Student: The target is an archaeal PRC-barrel domain-containing protein, possibly just one domain of it: MAVFANEVMGRDVVDSHNEKLGEITDLIIDKLSGSVTQIVVVLEGNLDPTLLPWDYRDGRMMIPIDDVARISNRIHLRK

The starting binder is an antibody Fv, numbered sequentially along each chain: VH: QVQLLESGAELARPGASVKLSCKASGYTFTFFSTQWVRQRPGQGLEWIGAIYLVFGSTRYSQKFKGKATLTADTSSSTASMQLSSLASEDSAVYYCARLGTSDSYWGQGTSVTVSS VL: DIQMTQSPSSLSASLGGKVTITCKANQDIDDDLAWYQHKPGKGPRLLIYYADVLASGISSRFSGSGSGRDYSFSISNLEPEDAATYYCLQYYSALLTFGGGTKLEIK

This is the structural model for those sequences.
């Protein structure tokens, strides 16, 4: 099912234990294919990004779309 | 691994329709576009269109509007292309693909032969 | 739809040599251009994107350049495996367009 990008902005991003990691603030799209390749997440302030497996830069974490299990009122990661 | 498995060869008469399928595996089908490309005998590659399940939209080359209809079934991870009003010019090999700047994956191609 | 004029349509070159292929768009495409290699019986392989960025795992013998409407693709130190048909692809528009292709033979 399709959703508009603005409908998902600000949704909680949670790990496989349903614990909040942060909020989605943007999408990264491969311009050649039009496919979403990453989501951009602003982490909860108490989380140490060096303990997470994803790239972190300028207050934002880049999570590959392959690590997203499903999108509901929250964005659920596989890990 | 990522695989796109296309349906078998089609033989059709002029004016008929065919539906080609492309079963995706090894990735989350709904997050990636599926692209369709054809190659007529002795000719180059022609982009037909794409289906973008994240956005719920389709795009078609102007040449293929009215000729091709793209759909997908998320429960079976299968993209489909229906070709209508077939003519001899539509005889070609048809590919589905997952394009991208990181990786690209192509089906093996489906031959469509239109003969009277 | 954006038109891509690719030239030459075919060419022949010697092992160890260098070839250059061009694509011209009918409008500016802001470097949203890819180059593909296509061999019979295989799916096309991405060589270059964004006009001059090598795709992952691709030899530096392949290179791209250009801007605006005019783009070039080169293969240096030709090897037998380079015999293929090469295509440019613009993705500035969501309506993608391949160039007409260039068949390269290695003599």
């Amino acid at each position: 099912m399709a959703v508009f990008a603005n409908e998902v902005m600000g949704r909680d991003v949670v790990d496989s234990h349903n614990e909040k990691l942060g909020e989605i603030t943007d999408l990264i799209i491969d311009k050649l294919s039009g496919s979403v390749t990453q989501i951009v997440v602003v982490l909860e302030g108490n989380l140490d990004p060096t303990l997470l497996p994803w790239d972190y830069r300028d207050g934002r974490m880049m999570i590959p779309i392959d690590d997203v299990a499903r999108i509901s009122n929250r964005i659920h990661l596989r890990k | 691994q990522v695989q796109l498995l296309e349906s078998g060869a089609e033989l059709a008469r002029p004016g008929a329709s065919v539906k080609l399928s492309c079963k995706a595996s090894g990735y989350t089908f709904t997050f990636f576009s599926t692209q369709w490309v054809r190659q007529r005998p002795g000719q180059g590659l022609e982009w037909i269109g794409a289906i973008y399940l994240v956005f719920g939209s389709t795009r078609y080359s102007q040449k293929f509007k009215g000729k091709a209809t793209l759909t997908a079934d998320t429960s079976s991870s299968t993209a489909s292309m229906q070709l209508s009003s077939l003519a001899s010019e539509d005889s070609a090999v048809y590919y589905c693909a997952r394009l991208g700047t990181s990786d690209s994956y192509w089906g093996q191609g489906t031959s469509v032969t239109v003969s009277s | 739809d954006i038109q891509m004029t690719q030239s030459p349509s075919s060419l022949s070159a010697s092992l160890g040599g260098k070839v250059t292929i061009t694509c011209k768009a009918n409008q500016d495409i802001d470097d949203d251009l890819a180059w593909y290699q296509h061999k019979p019986g295989k799916g096309p392989r991405l060589l270059i994107y964004y006009a001059d960025v090598l795709a992952s795992g691709i030899s530096s013998r392949f290179s791209g350049s250009g801007s605006g409407r005019d783009y070039s693709f080169s293969i240096s130190n030709l090897e037998p495996e380079d015999a293929a048909t090469y295509y440019c692809l613009q993705y500035y528009s969501a309506l993608l367009t391949f160039g007409g292709g260039t068949k390269l033979e290695i003599k």

Where do they meet?

Tutor: At the target's D30–V36 loop, together with nearby helix residues F4, I65 and D66 and strand residues such as I29 and I71. All structures and outcomes here are computational estimates, never measured.

Student: Would heavy-chain F55→Y with light-chain L96→F disrupt binding?

Tutor: Yes, severely, the predictions say. F55 in CDR-H2 grazes target A2, I29 and G34, and L96 in CDR-L3 grazes target L32. The variant has no reliable pose. A hydroxyl or extra bulk may fit these greasy spots poorly, but neither edit can be singled out.

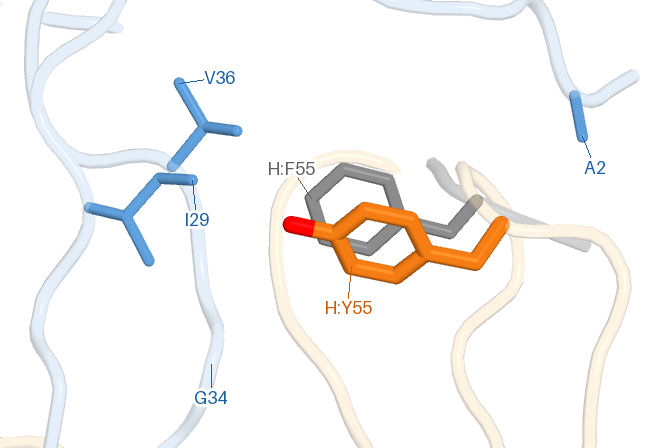
Heavy-chain F55→Y laid onto the earlier pose near target A2, I29 and G34, with the old side chain gray, the new one orange and target residues blue. Throughout, dashed lines are the polar contacts of just the one model drawn; the description keeps to bonds found in a majority of the models.

Student: Assuming heavy-chain Q35→H were built, would it beat the baseline?

Tutor: Probably not; it is predicted to fall far short. Q35 in CDR-H1 hydrogen-bonds to the backbone of target S33. With histidine the placement is uncertain, perhaps because a rigid ring fits badly where flexible glutamine sits.

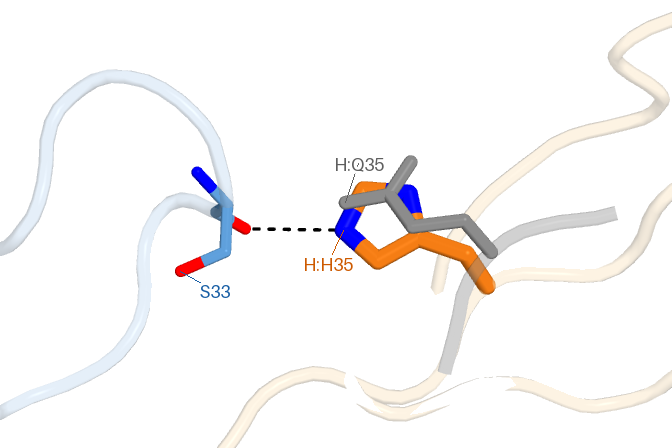
Heavy-chain Q35→H near target S33.

Student: How does binding shift, if at all, with light-chain L89→I and Y92→H?

Tutor: Downward, in the model. In CDR-L3, L89 only brushes target L32 and Y92 has no stable contact. No dependable pose emerges, and those sparse contacts don't explain why.

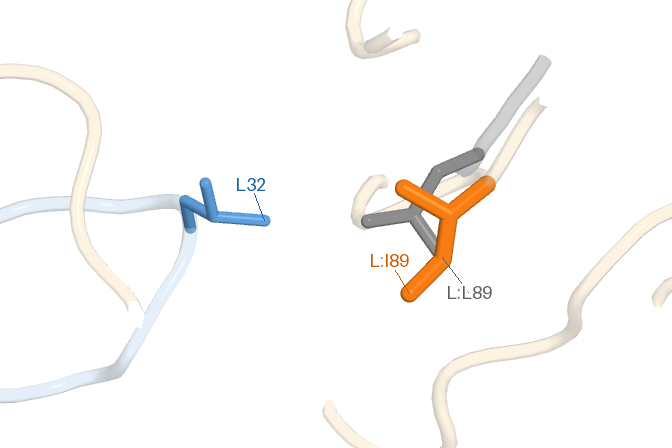
Light-chain L89→I near target L32.

Student: What would you expect from heavy-chain Q35→S and G100→H?

Tutor: Expect weaker binding. Serine may be too short for Q35's bond to target S33, while histidine adds a polar ring where G100, in CDR-H3, skims target D30, L32 and S33. The pose is too uncertain to check either idea.

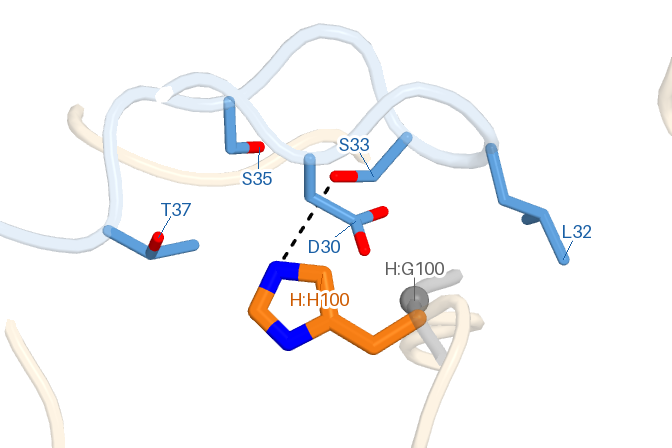
Heavy-chain G100→H near target D30, L32 and S33.

Student: Is binding gained or reduced with heavy-chain T28→M?

Tutor: Gained, by a large predicted margin. This CDR-H1 position trades a hydrogen bond to target R78 for packing against target V68. Burying a long nonpolar side chain plausibly pays more than a polar bond competing with water. M28 joins the baseline.

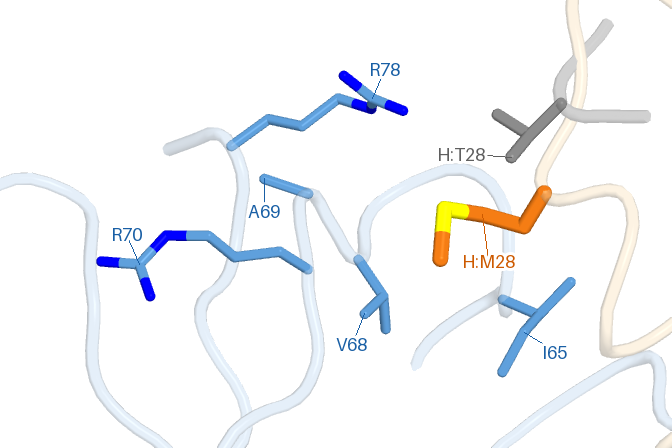
Heavy-chain T28→M near target V68 and R78.

Student: Would heavy-chain F55→M disrupt binding?

Tutor: No, predicted binding looks undisturbed. F55 now rests against target I29, whereas methionine just grazes G34. The ring seems dispensable if the replacement is nonpolar. The baseline keeps F55.

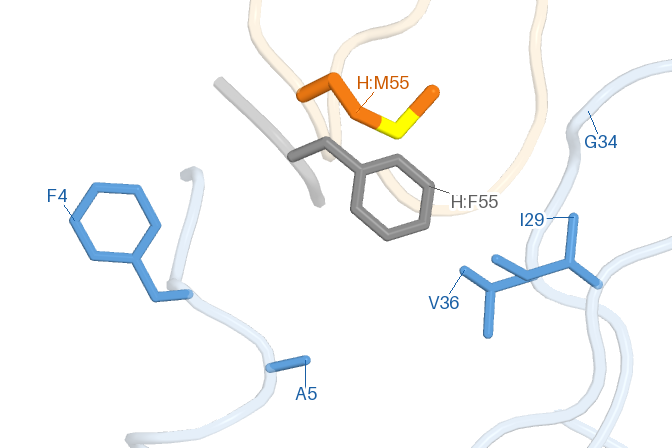
Heavy-chain F55→M near target I29 and G34.

Student: Would a heavy-chain F32→M variant beat the baseline?

Tutor: Probably not; it should fall far short. F32 in CDR-H1 lies against target S35 and I65, but methionine keeps only S35. Spanning the two may take a broad, flat ring.

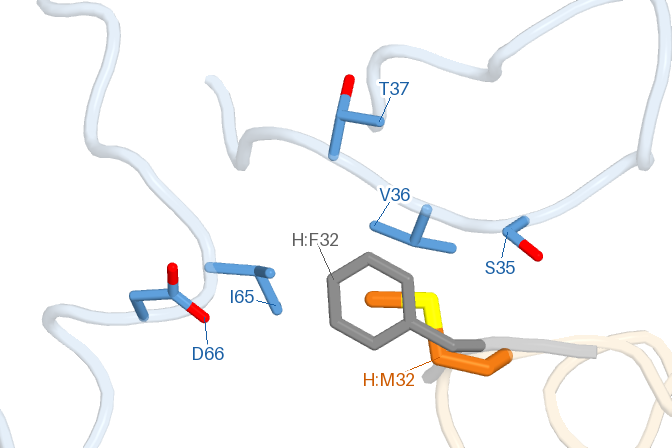
Heavy-chain F32→M near target S35 and I65.

Student: Can you tell me how binding shifts with light-chain Y91→E?

Tutor: Sharply downward, by prediction. Y91 in CDR-L3 presses against target K31 and L32, and glutamate leaves no trustworthy pose. An acid beside lysine sounds attractive, but the ring probably serves to cover the nonpolar parts of both side chains.

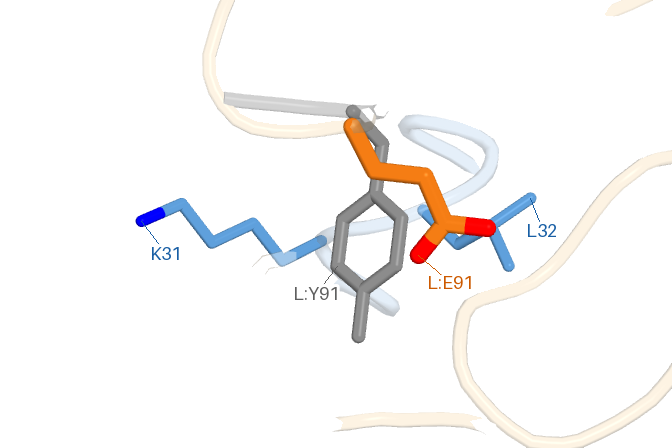
Light-chain Y91→E laid onto the earlier pose near target K31 and L32.

Student: What should I expect with heavy-chain T30→F and F32→Y?

Tutor: Expect stronger binding. In CDR-H1, T30 has no lasting contact, while F30 meets target F4. Y32 retains the packing on target S35 and I65, and also touches and hydrogen-bonds to D66, as its hydroxyl allows. Either edit could account for the gain, and both enter the baseline.

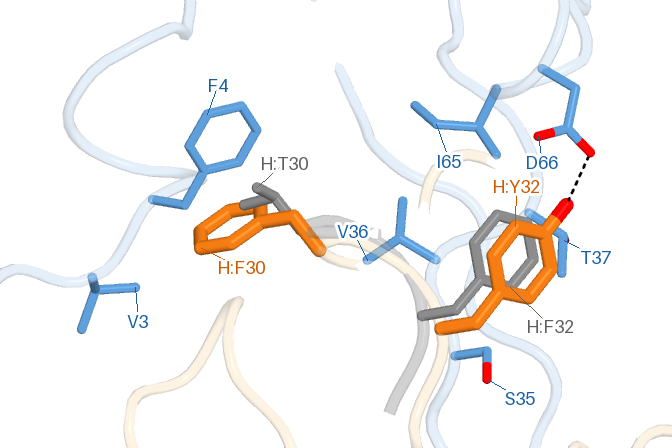
Heavy-chain T30→F and F32→Y near target F4, S35, I65 and D66.

Student: Is binding gained or reduced with heavy-chain F31→M and light-chain Y91→M?

Tutor: Greatly reduced, the model suggests. F31 in CDR-H1 nestles among target F4, V36, I65 and I71, with a backbone hydrogen bond to V36, while Y91 covers target K31 and L32. The variant cannot be placed reliably. Flexible methionine may substitute poorly for either ring, or both.

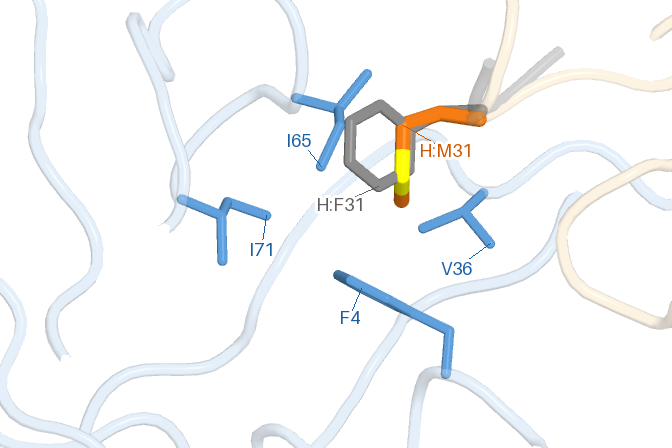
Heavy-chain F31→M laid onto the earlier pose near target F4, V36, I65 and I71.

Student: Would heavy-chain T101→N with light-chain L89→N disrupt binding?

Tutor: Yes, heavy disruption is predicted. T101 in CDR-H3 hydrogen-bonds to target D30 through backbone and side chain, and touches L32. Asparagine merely leans on D30. Light-chain N89 loses a faint touch on target L32. Heavy-chain F31 also leaves target F4, though heavy-chain L99 gains a backbone bond to target S33. The lost D30 bonds are a plausible cause, but aren't isolated.

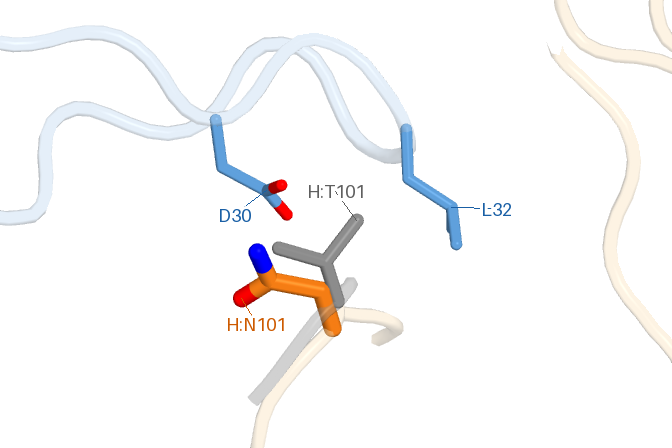
Heavy-chain T101→N near target D30 and L32.

Student: If heavy-chain S33→R and L99→P were built together, would they beat the baseline?

Tutor: Probably not; the prediction falls far below it, with no credible pose. The binder's S33, in CDR-H1, hydrogen-bonds to target S33 and S35, and L99 in CDR-H3 contacts target L32. Arginine may crowd that loop, while proline restricts the backbone and removes its NH donor.

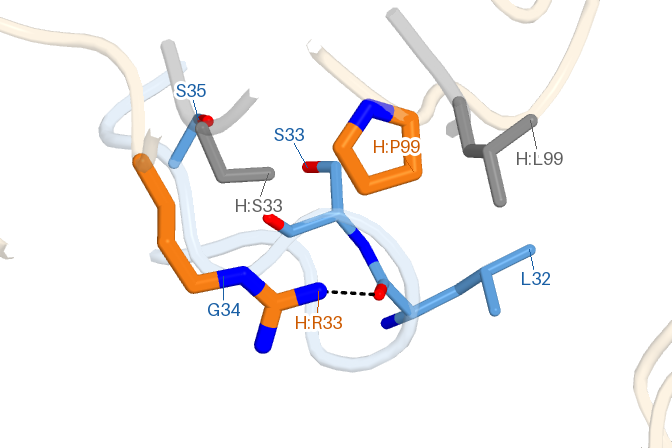
Heavy-chain S33→R and L99→P near target L32, S33 and S35.

Student: How does binding shift with heavy-chain Y52→L and G100→L?

Tutor: Upward, as modelled. In CDR-H2, L52 extends Y52's packing on target G34 to S35. L100 settles against target D30, which glycine only skimmed. Heavy-chain S33 and Q35 lose side-chain hydrogen bonds to the loop, but that serine now packs on target S33, heavy-chain L99 bonds to it through its backbone, and heavy-chain F55 reaches target V36. Closer packing may outweigh the lost bonds. Both leucines join the baseline, sharing the credit.

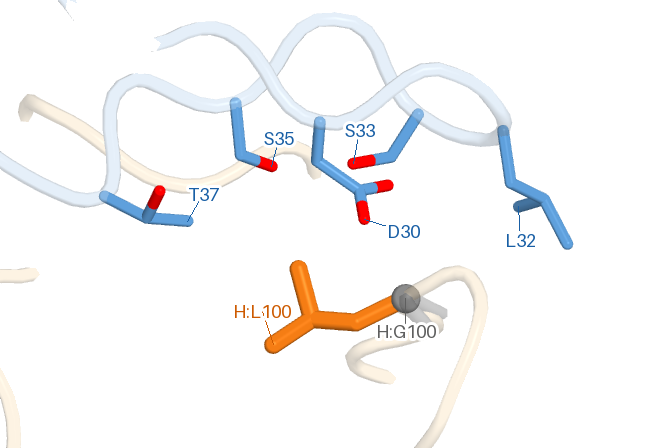
Heavy-chain G100→L near target D30, L32 and S33.

Student: What would you expect from heavy-chain Y32→V with light-chain Y91→V?

Tutor: Expect much weaker binding. V32 keeps target S35 but loses I65 and D66. V91 keeps target L32 but loses its packing and backbone bond with K31. Heavy-chain M28, F31 and S33 also shed packing contacts. Valine looks too short to bridge what either tyrosine does.

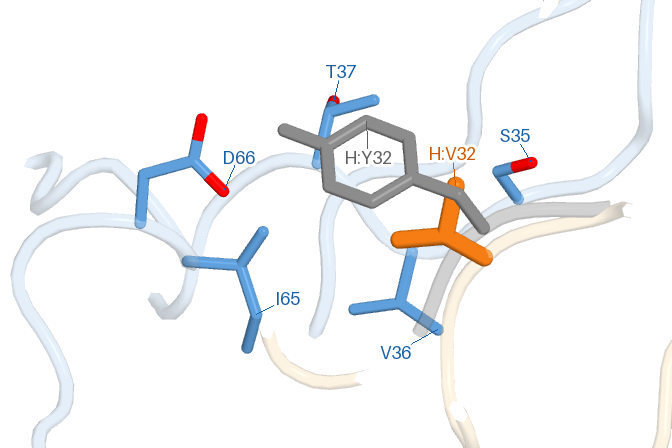
Heavy-chain Y32→V near target S35, I65 and D66.

Student: Is binding gained or reduced with heavy-chain M28→P and L52→Y?

Tutor: Reduced, by prediction. M28 by now touches target D66 and bonds to it through its backbone. Proline packs on I65 and D66 but, lacking an NH, loses that bond. Y52 keeps target G34 and gives up S35. Heavy-chain S33 regains its hydrogen bonds and heavy-chain L99 meets target L32, while packing by heavy-chain Y32, S33 and V54 thins. Either edit could be responsible.

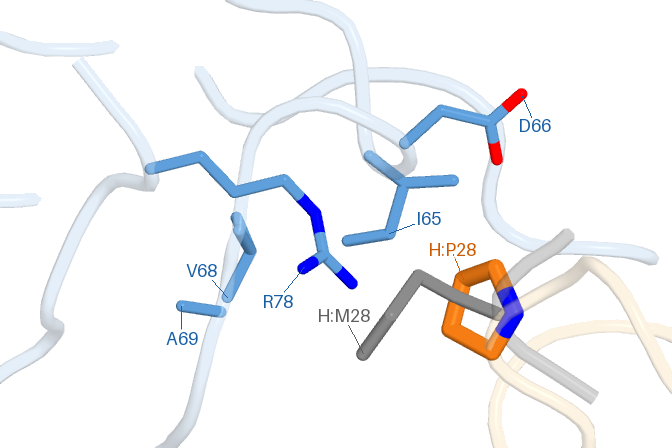
Heavy-chain M28→P near target I65 and D66.

Student: Would heavy-chain Y32→I disrupt binding?

Tutor: Yes, it is predicted to weaken. Isoleucine holds only target S35, losing I65 and the bond to D66. Heavy-chain F31 slips off target F4, and heavy-chain M28 moves from target D66 to I65. As with methionine and valine, being hydrophobic appears insufficient without the ring's reach.

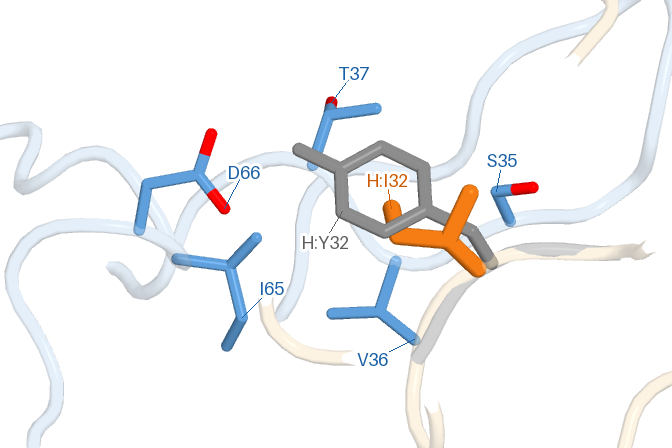
Heavy-chain Y32→I near target S35, I65 and D66.

Student: Which design comes out best?

Tutor: The baseline carrying heavy-chain T28→M, T30→F, F32→Y, Y52→L and G100→L, with the light chain unchanged. Its modelled interface is confident, and its predicted binding is far better than at the start: VH: QVQLLESGAELARPGASVKLSCKASGYMFFFYSTQWVRQRPGQGLEWIGAILLVFGSTRYSQKFKGKATLTADTSSSTASMQLSSLASEDSAVYYCARLLTSDSYWGQGTSVTVSS VL: DIQMTQSPSSLSASLGGKVTITCKANQDIDDDLAWYQHKPGKGPRLLIYYADVLASGISSRFSGSGSGRDYSFSISNLEPEDAATYYCLQYYSALLTFGGGTKLEIK

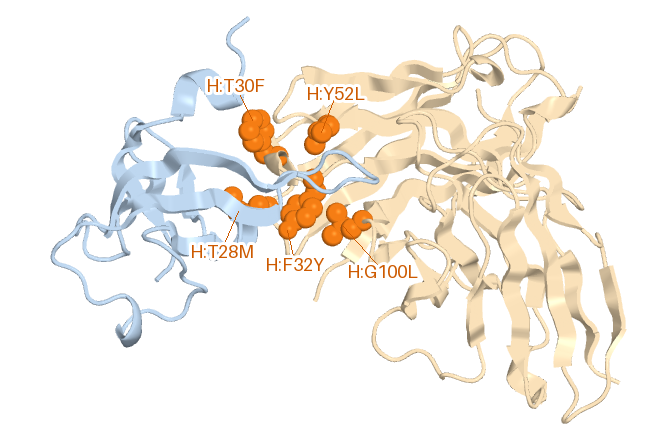
The final complex, with the target pale blue, the binder pale orange and side chains that differ from the start as orange spheres.

Student: So what does this target want from a binder?

Tutor: The predictions favor nonpolar cover on its hydrophobic patch and hydrogen bonds along its loop. On the heavy chain, that means F31 against target F4, V36, I65 and I71, and an aromatic at 32, where tyrosine also reaches target D66. Methionine suits 28, and 55 accepts phenylalanine or methionine. Leucines at 52 and 100 help as a pair, while small S33 and T101 bond to target S35 and D30. F30 is less certain, since its contact doesn't persist in the final model.

On the light chain, they favor Y91 across target K31 and L32, with D32 forming a salt bridge to K31.

They argue against nonaromatic residues at heavy-chain 32, histidine at heavy-chain 35 and glutamate at light-chain 91. On weaker evidence from paired edits, they also discourage replacing heavy-chain F31 or T101, putting arginine at heavy-chain 33, or introducing proline at heavy-chain 28 or 99.